Mutating a nanobody against a bacterial cyclic nucleotide-binding domain-containing protein

Our target was a bacterial cyclic nucleotide-binding domain-containing protein: MNHNSKATDDNYPGRAQKPQQVQGKALSIMNEQYAEIIKEFPLFRGFTLHGAKLLLECGEVKEYSPGEVVLNEGDSPTFVLLVLTGEMQVFIERQGRDLVLTDASPGTILGELAVLCGMPRSASVRALEGSAVLQWSATDFRDLLLRDVFLSERIFRESLRTLIEKERSLIDSLSRAQAGRNPGG

Our starting binder was this nanobody: EVQLVESGGGLVQPGGSLRLSCAASGFNLGIHVIAWFRQAPGKEREGVSGILVIIGTTYYADSVKGRFTISSDNAKNTVYLQMNSLRPEDTAVYYCARGATLSLRPFPAGNFDYWGKGTLVTVSS

Here is the predicted structure of the unmutated complex.
């Protein structure tokens, strides 16, 4: 939001006389803040602050306003995102209406399955409130996983857990399917 | 050690204004959700307002929208609650709290892990 808060004398009455160094420290402080946030997520437990800063360097932090769509169902999977702050909502569009599948809280990785498997996005994602995400290109995400076997194991384990939970939810919904057909077993 | 210290409470007439301060120490409030809760005698603690400090997103309970404003001063590691057009039903102990998560979703007190001791606001003729 604030790209030039201390860069020029004309913009800020009473501004300090060392704007360049203050801006550099402000940017470093912002990266450190997000690195601190990342370290506290369960998926990244055990990361050093330096390790968390490397994750940030490989990607880009983006901010989204309430209601803004981040991922579209059907699109090619060109990036993965980690929710840093705020709240996201996963949904699909059917019969002209949005069907909410789940919410995604800070620390959740989104869009990783489509990237890893080379498949179109299976759902859309939008921000429920002002939110920040860390976004990696598909290439950079794959490179991160190749370089860090412990991160790779955790992300695959979490992705498998999520798929199993979704499968079980669909199986539990089998009673609705009784009205029309049995699952092909 | 994490500490939150509220100040600025007091006695005020209906229609008056107060500004509450929440000074944080032992942590950088810039990477947290900070919220105000209040508890009137005999009632449960209820959420009033919150701010996701790093990106500036705010939340207000319906009962205070348009009258209360939450803000932060990162240089002073402090969050403020400006309370205008005060009513007798605003009488309560006001608590500052730090969120356990980085979301401004519905405000159950259980989503907050560190609390101040509170500051009393009395709105009375």
């Amino acid at each position: 939001m604030n790209h030039n808060s201390k860069a020029t004398d004309d913009n800020y009455p009473g501004r300090a006389q060392k704007p360049q160094q203050v801006q550099g420290k402000a940017l470093s402080i912002m990266n450190e803040q997000y690195a601190e946030i990342i370290k506290e997520f369960p998926l990244f437990r055990g990361f050093t602050l330096h390790g968390a800063k490397l994750l940030l360097e490989c990607g880009e932090v983006k901010e989204y306003s309430p209601g803004e769509v981040v991922l579209n169902e059907g699109d090619s999977p060109t990036f993965v995102l980690l929710v840093l702050t705020g709240e996201m909502q996963v949904f699909i569009e059917r019969q002209g209406r949005d069907l909410v599948l789940t919410d995604a809280s800070p620390g959740t990785i989104l869009g990783e399955l489509a990237v890893l498997c080379g498949m179109p996005r299976s759902a859309s994602v939008r921000a429920l409130e002002g939110s920040a995400v860390l976004q990696w290109s598909a290439t950079d995400f794959r490179d991160l996983l190749l370089r860090d076997v412990f991160l790779s194991e955790r992300i695959f384990r979490e992705s498998l857990r999520t798929l199993i939970e979704k499968e079980r939810s669909l199986i539990d919904s089998l009673s609705r399917a009784q009205a029309g057909r049995n699952p092909g077993g | 050690e994490v500490q939150l210290v509220e100040s600025g409470g007091g006695l005020v007439q209906p229609g008056g204004s107060l500004r509450l301060s929440c000074a944080a120490s032992g942590f950088n409030l810039g990477i947290h959700v900070i919220a105000w809760f209040r508890q009137a005698p005999g009632k449960e603690r209820e959420g009033v307002s919150g701010i996701l400090v790093i990106i500036g997103t705010t939340y207000y309970a319906d009962s205070v929208k348009g009258r209360f404003t939450i803000s932060s001063d990162n240089a002073k590691n402090t969050v403020y609650l400006q309370m205008n057009s005060l009513r007798p039903e605003d009488t309560a102990v006001y608590y500052c709290a730090r969120g356990a998560t980085l979301s401004l979703r519905p405000f159950p007190a259980g989503n907050f892990d560190y609390w101040g001791k509170g500051t009393l606001v009395t709105v009375s003729s």

Residues are numbered sequentially along each chain, not by an antibody scheme. Every structure and outcome here was computed, and none was measured.

The site had a helical side, around the target's Gln33, Tyr34 and Ile37, and a side made of strands and loops, including Thr85 to Glu87, Pro106 and Glu129 to Ser131. The binder's CDR1 lay against the helix, while CDR2 and CDR3 reached both sides. In each round, a variant was compared with the incumbent, the best design up to then.

Round one was I55V, in CDR2, where Ile55 rested against the target's Glu63, Gly130 and Ser131. The predicted consequence was that binding worsened greatly. The variant could not be placed with confidence. Valine is just one carbon smaller, so this spot may need isoleucine's full reach.

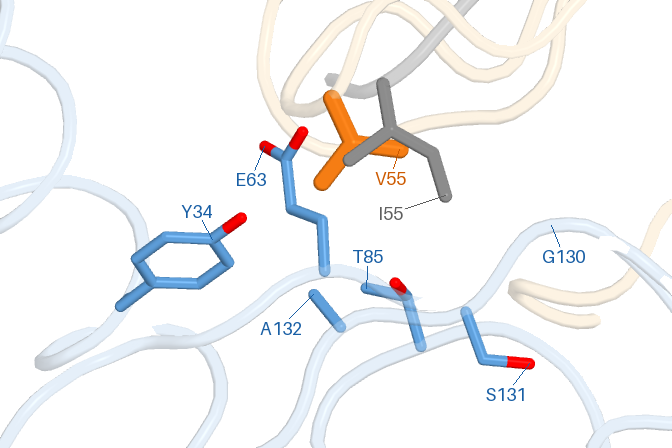
The binder's I55V, old side chain gray and new one orange, with target residues Tyr34, Glu63, Thr85, Gly130 and Ser131 in blue. In every panel, a dashed line is a polar contact in that particular model; only those that persist from model to model count as bonds in the text.

Round two took us to CDR3, where Arg105 lay against the target's Glu87. When it came to R105M, predicted binding got far worse. No reliable pose emerged, perhaps because methionine removed a positive charge beside an acidic patch.

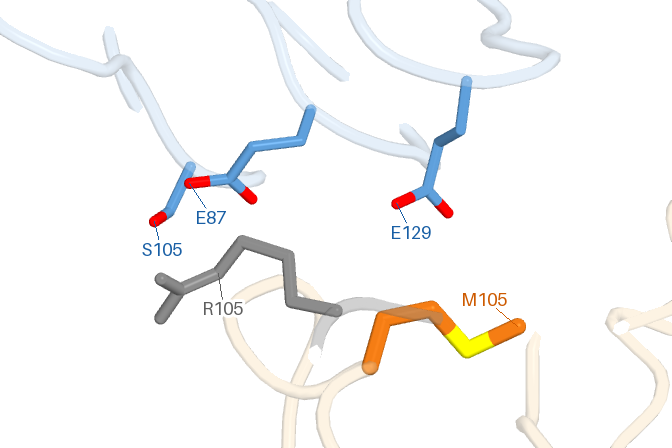
R105M laid onto the earlier pose, with the target's Glu87, Ser105 and Glu129.

Round three was L102F. The binder's Leu102 touched the target's Ile37, Thr85 and Pro106, and shared a backbone hydrogen bond with its Gly86. This variant was predicted to associate more readily, and it became the incumbent. The ring kept those contacts and reached the target's Glu40 and Phe41. Elsewhere, binder Asn28 gained a hydrogen bond to target Glu36, while binder Ser103 gained one to the backbone of target Gly86 and met target Pro106. Possibly the loop sat better without leucine's branched shape.

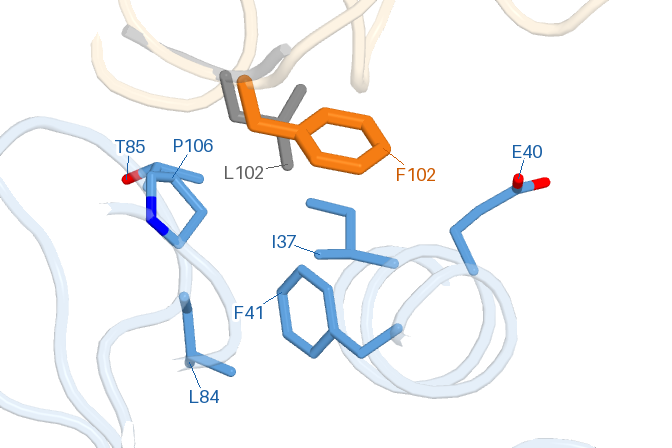
L102F with the target's Ile37, Glu40, Phe41, Thr85 and Pro106.

Round four paired L52I with L104F. The binder's Leu52 touched target Thr85, and its Leu104 made a backbone hydrogen bond to target Glu129. What the pair did, basically, was sharply reduce predicted binding. With two changes and no trustworthy pose, this round could not assign the blame.

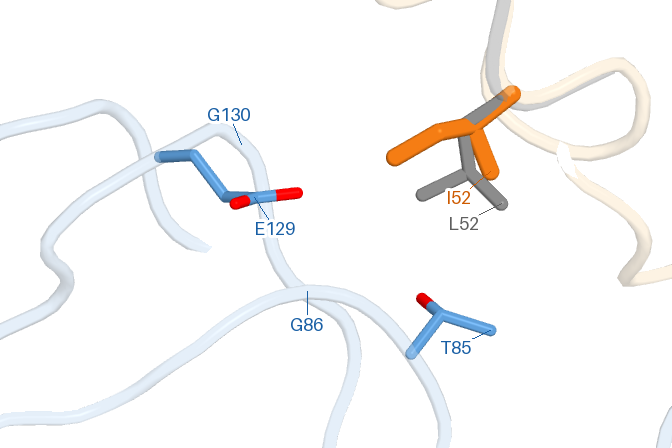
L52I laid onto the earlier pose, with the target's Thr85, Gly86, Glu129 and Gly130.

Round five was T57G, at a CDR2 threonine that only grazed the target's Gly130. For predicted binding, it was about inconsequential, and the incumbent stayed. Glycine made no lasting contact, and binder Ile55 lost touch with target Ser131, so both contacts seemed dispensable.

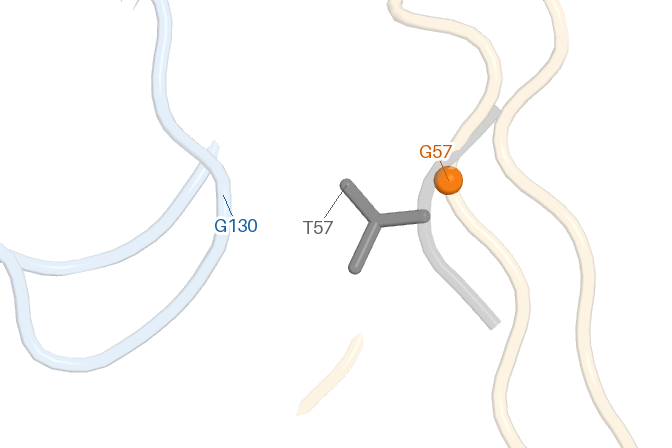
T57G with the target's Gly130.

Next door, the binder's Thr58 had no steady partner on the target, and round six tried T58M. With it, the binder was expected to bind much as before, so the incumbent stood. Methionine found no partner either, which probably explains why.

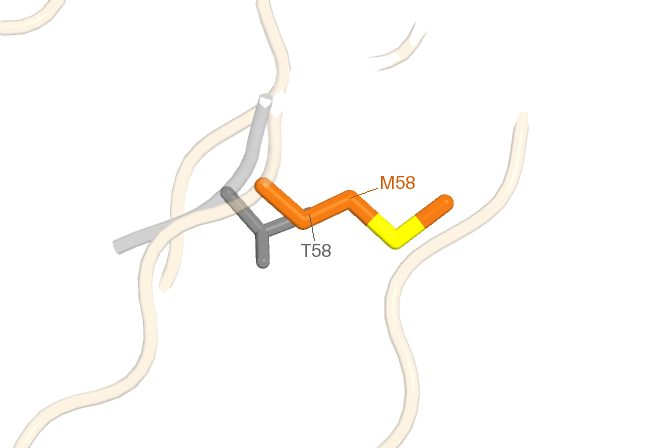
T58M, with no target residue near enough to draw.

Round seven tried L104F alone, at the leucine whose backbone bonded to the target's Glu129. The computed consequence was far worse binding. No pose was dependable, and the ring may have been too bulky for the loop to seat. This mutation was enough to account for round four, leaving the effect of L52I unknown.

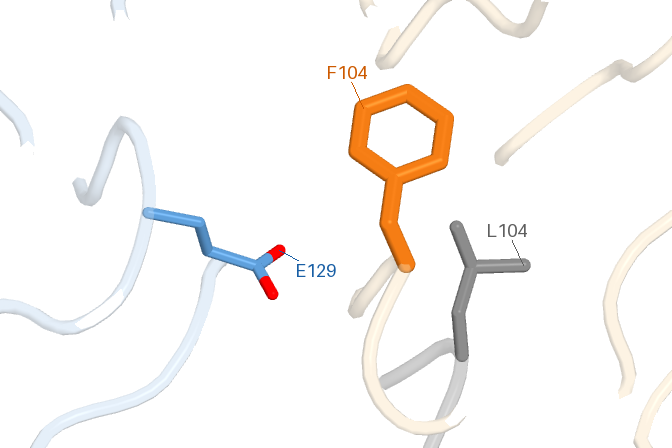
L104F with the target's Glu129.

Round eight combined G30S and T58M. The binder's Gly30, in CDR1, brushed target Gln33, while its Thr58 had no regular contact. When it came to this pair, predicted binding stayed about where it was, and neither was kept. The pose shifted, the serine hydrogen-bonded to target Gln33, and the methionine met target Thr8. New contacts, you see, need not bring a gain.

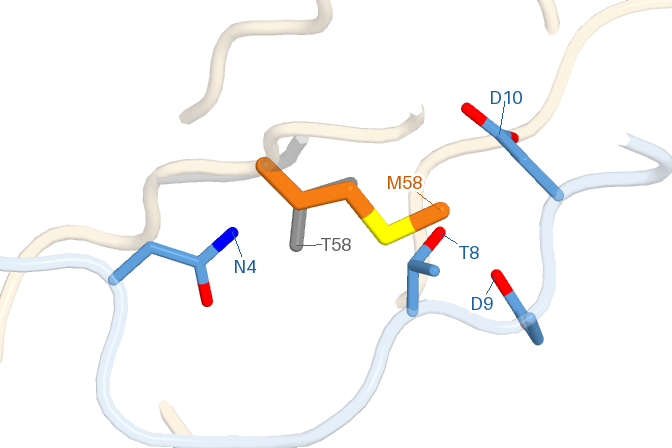
T58M with the target's Asn4, Thr8, Asp9 and Asp10, the old binder laid onto the new pose.

Round nine combined V53P and T58M, at two CDR2 positions without stable target contacts. The variant was predicted to associate more readily than the incumbent, and both mutations were carried forward. Neither new residue settled on the target, though binder Ile31 picked up target Glu36. Since T58M alone had been neutral, the proline probably mattered, by itself or with the methionine, perhaps by stiffening the loop.

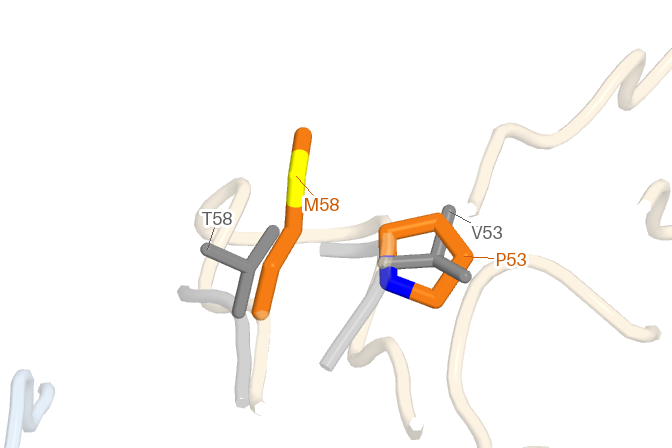
V53P and T58M, with no target residue near enough to draw.

Round ten brought I54P and R105H. In the incumbent, Ile54 lay against the target's Gln33, Tyr34 and Ile37. The binder's Arg105 touched the target's Leu128 and Glu129, with a backbone hydrogen bond to the latter. What these mutations did was cut predicted binding severely. No convincing pose remained. Lost packing on the helix, lost charge, or both could have been responsible.

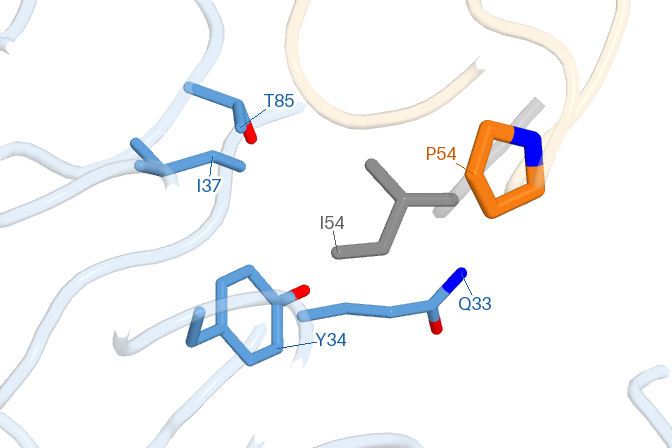
I54P laid onto the earlier pose, with the target's Gln33, Tyr34, Ile37 and Thr85.

Round eleven tried I54Q and R105Q, replacing the same two residues with the same contacts at stake. For modelled binding, this was very harmful. Again the binder found no clear placement. One glutamine put a polar group where a hydrophobic one had packed, and the other removed a charge, but we cannot separate their effects.

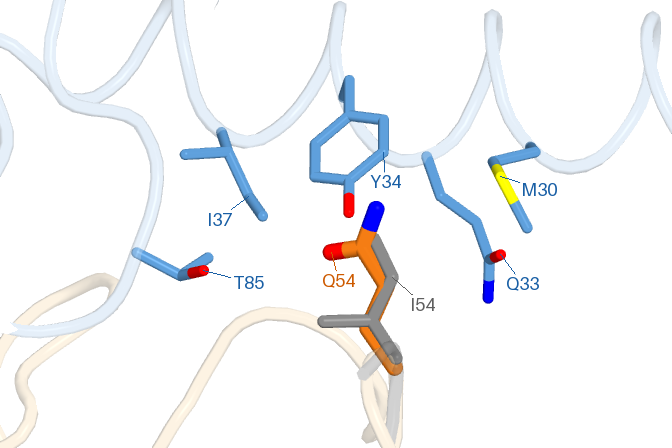
I54Q laid onto the earlier pose, with the target's Met30, Gln33, Tyr34, Ile37 and Thr85.

Round twelve was L104Y, back at the backbone link to the target's Glu129. With tyrosine there, the binder was expected to bind far less avidly. Its pose was uncertain, as with phenylalanine, suggesting little room for an aromatic ring, with or without a hydroxyl.

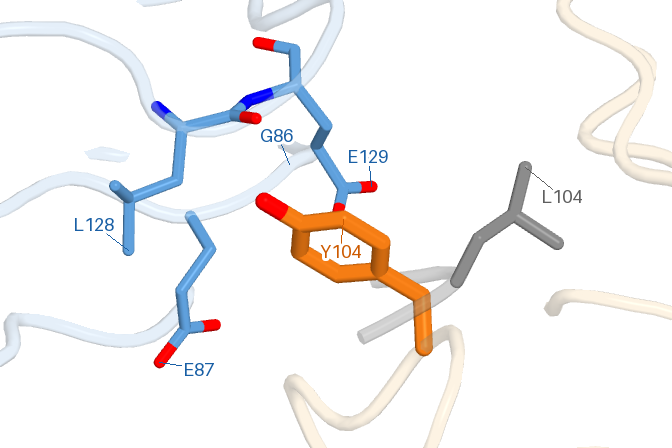
L104Y laid onto the earlier pose, with the target's Gly86, Glu87, Leu128 and Glu129.

Round thirteen was P108R, at a CDR3 proline with no persistent target contact. The predicted consequence was that binding improved, giving us a new incumbent. Arginine made no steady contact either. However, binder Tyr59 now touched the target's Asn11 and Tyr12, and binder Tyr60 formed a backbone hydrogen bond with that asparagine. A freer loop or added positive charge might have helped, but local contacts did not explain the gain.

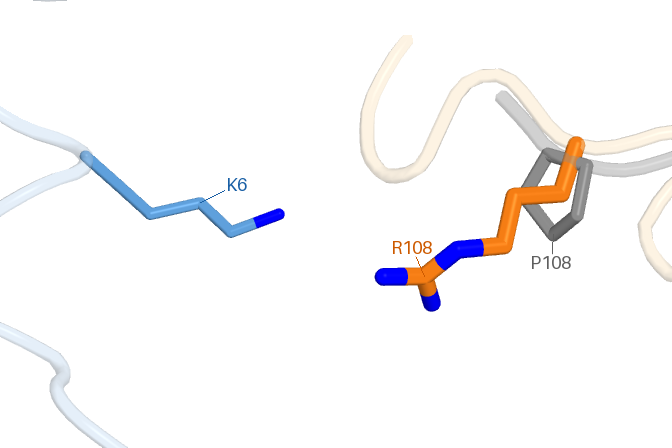
P108R with the target's Lys6, the old binder laid onto the new pose.

Round fourteen was S103Y. The binder's Ser103 nestled against the target's Gly86 and Pro106, hydrogen-bonding to that glycine's backbone and to target Glu87 and Glu129. When it came to this mutation, computed binding got much worse. No credible pose was found, and tyrosine probably could not fit serine's small polar niche.

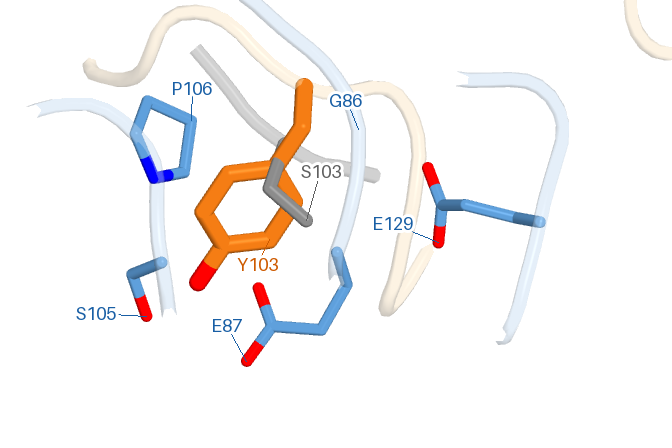
S103Y with the target's Gly86, Glu87, Ser105, Pro106 and Glu129.

Round fifteen was F102G, at the ring that touched the target's Ile37, Glu40, Phe41, Thr85 and Pro106. The variant was predicted to associate about as readily as the incumbent, which kept its place. Only the backbone bond to target Gly86 remained at this position. So ring packing cannot simply explain round three. In this later design at least, the backbone may have mattered more than the side chain.

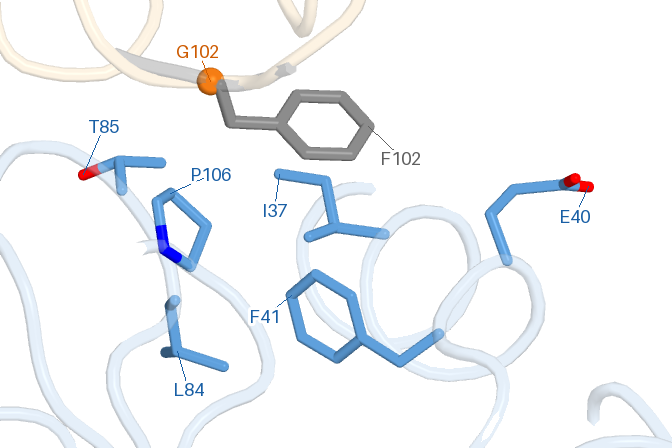
F102G with the target's Ile37, Glu40, Phe41, Thr85 and Pro106.

Round sixteen was S103Q, at the serine bonded to the target's Gly86, Glu87 and Glu129. What it did, basically, was reduce predicted binding a great deal. Glutamine still touched target Gly86 and Pro106, but kept only the hydrogen bond to Glu87. Binder Thr57 also lost target Gly130, and binder Tyr59 lost target Asn11 and Tyr12. The longer side chain likely disrupted a closely spaced network.

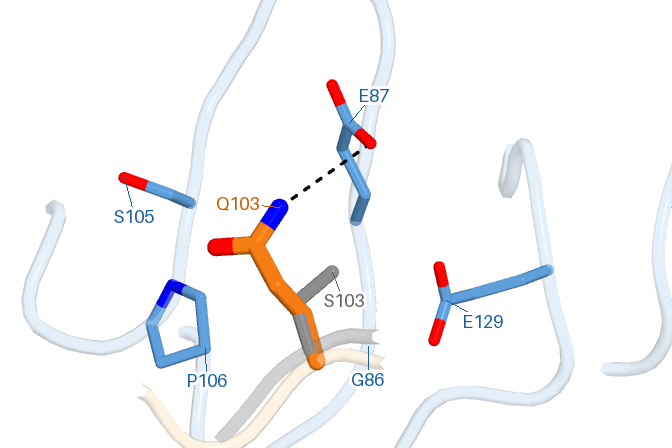
S103Q with the target's Gly86, Glu87, Ser105, Pro106 and Glu129.

The best design overall came from round thirteen and carried V53P, T58M, L102F and P108R. It was predicted to bind far better than the start, with a confidently modelled interface. Here is its sequence: EVQLVESGGGLVQPGGSLRLSCAASGFNLGIHVIAWFRQAPGKEREGVSGILPIIGTMYYADSVKGRFTISSDNAKNTVYLQMNSLRPEDTAVYYCARGATFSLRPFRAGNFDYWGKGTLVTVSS

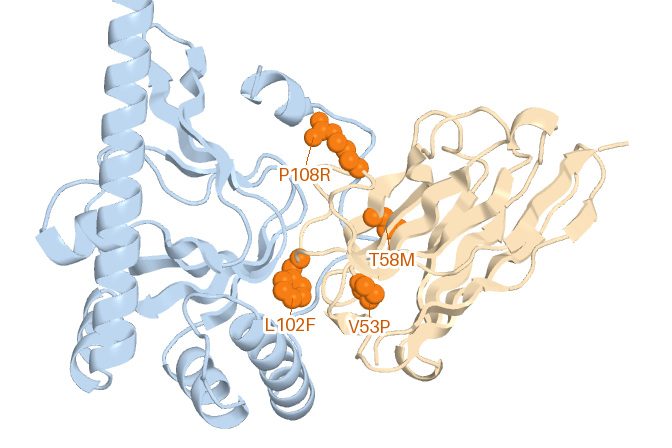
The final complex, target pale blue and binder pale orange, with side chains that differ from the start as orange spheres.

So what did this target want? The predictions favored hydrophobic binder residues on and beside its helix: Ile31 and Ile54 around target Gln33, Leu52 on target Thr85, and Ile55 by target Glu63 and Ser131. Of these, only Ile55 was tested alone. In CDR3 they favored a small hydrogen-bonding Ser103, an aliphatic Leu104 and a positive Arg105, all engaging target Glu129. At binder position 102, phenylalanine beat leucine, though glycine later did about as well, and all three kept the backbone bond to target Gly86.

The predictions also favored the binder's Pro53, alongside Met58, and its Arg108, apparently for indirect reasons. In the best model, CDR2 and the neighboring framework also held the target's N-terminal loop, around Asn11 and Ala16. What the predictions warned against in the binder was shortening Ile55, enlarging Ser103, putting an aromatic ring at 104, or giving up Arg105, whether alone or together with Ile54.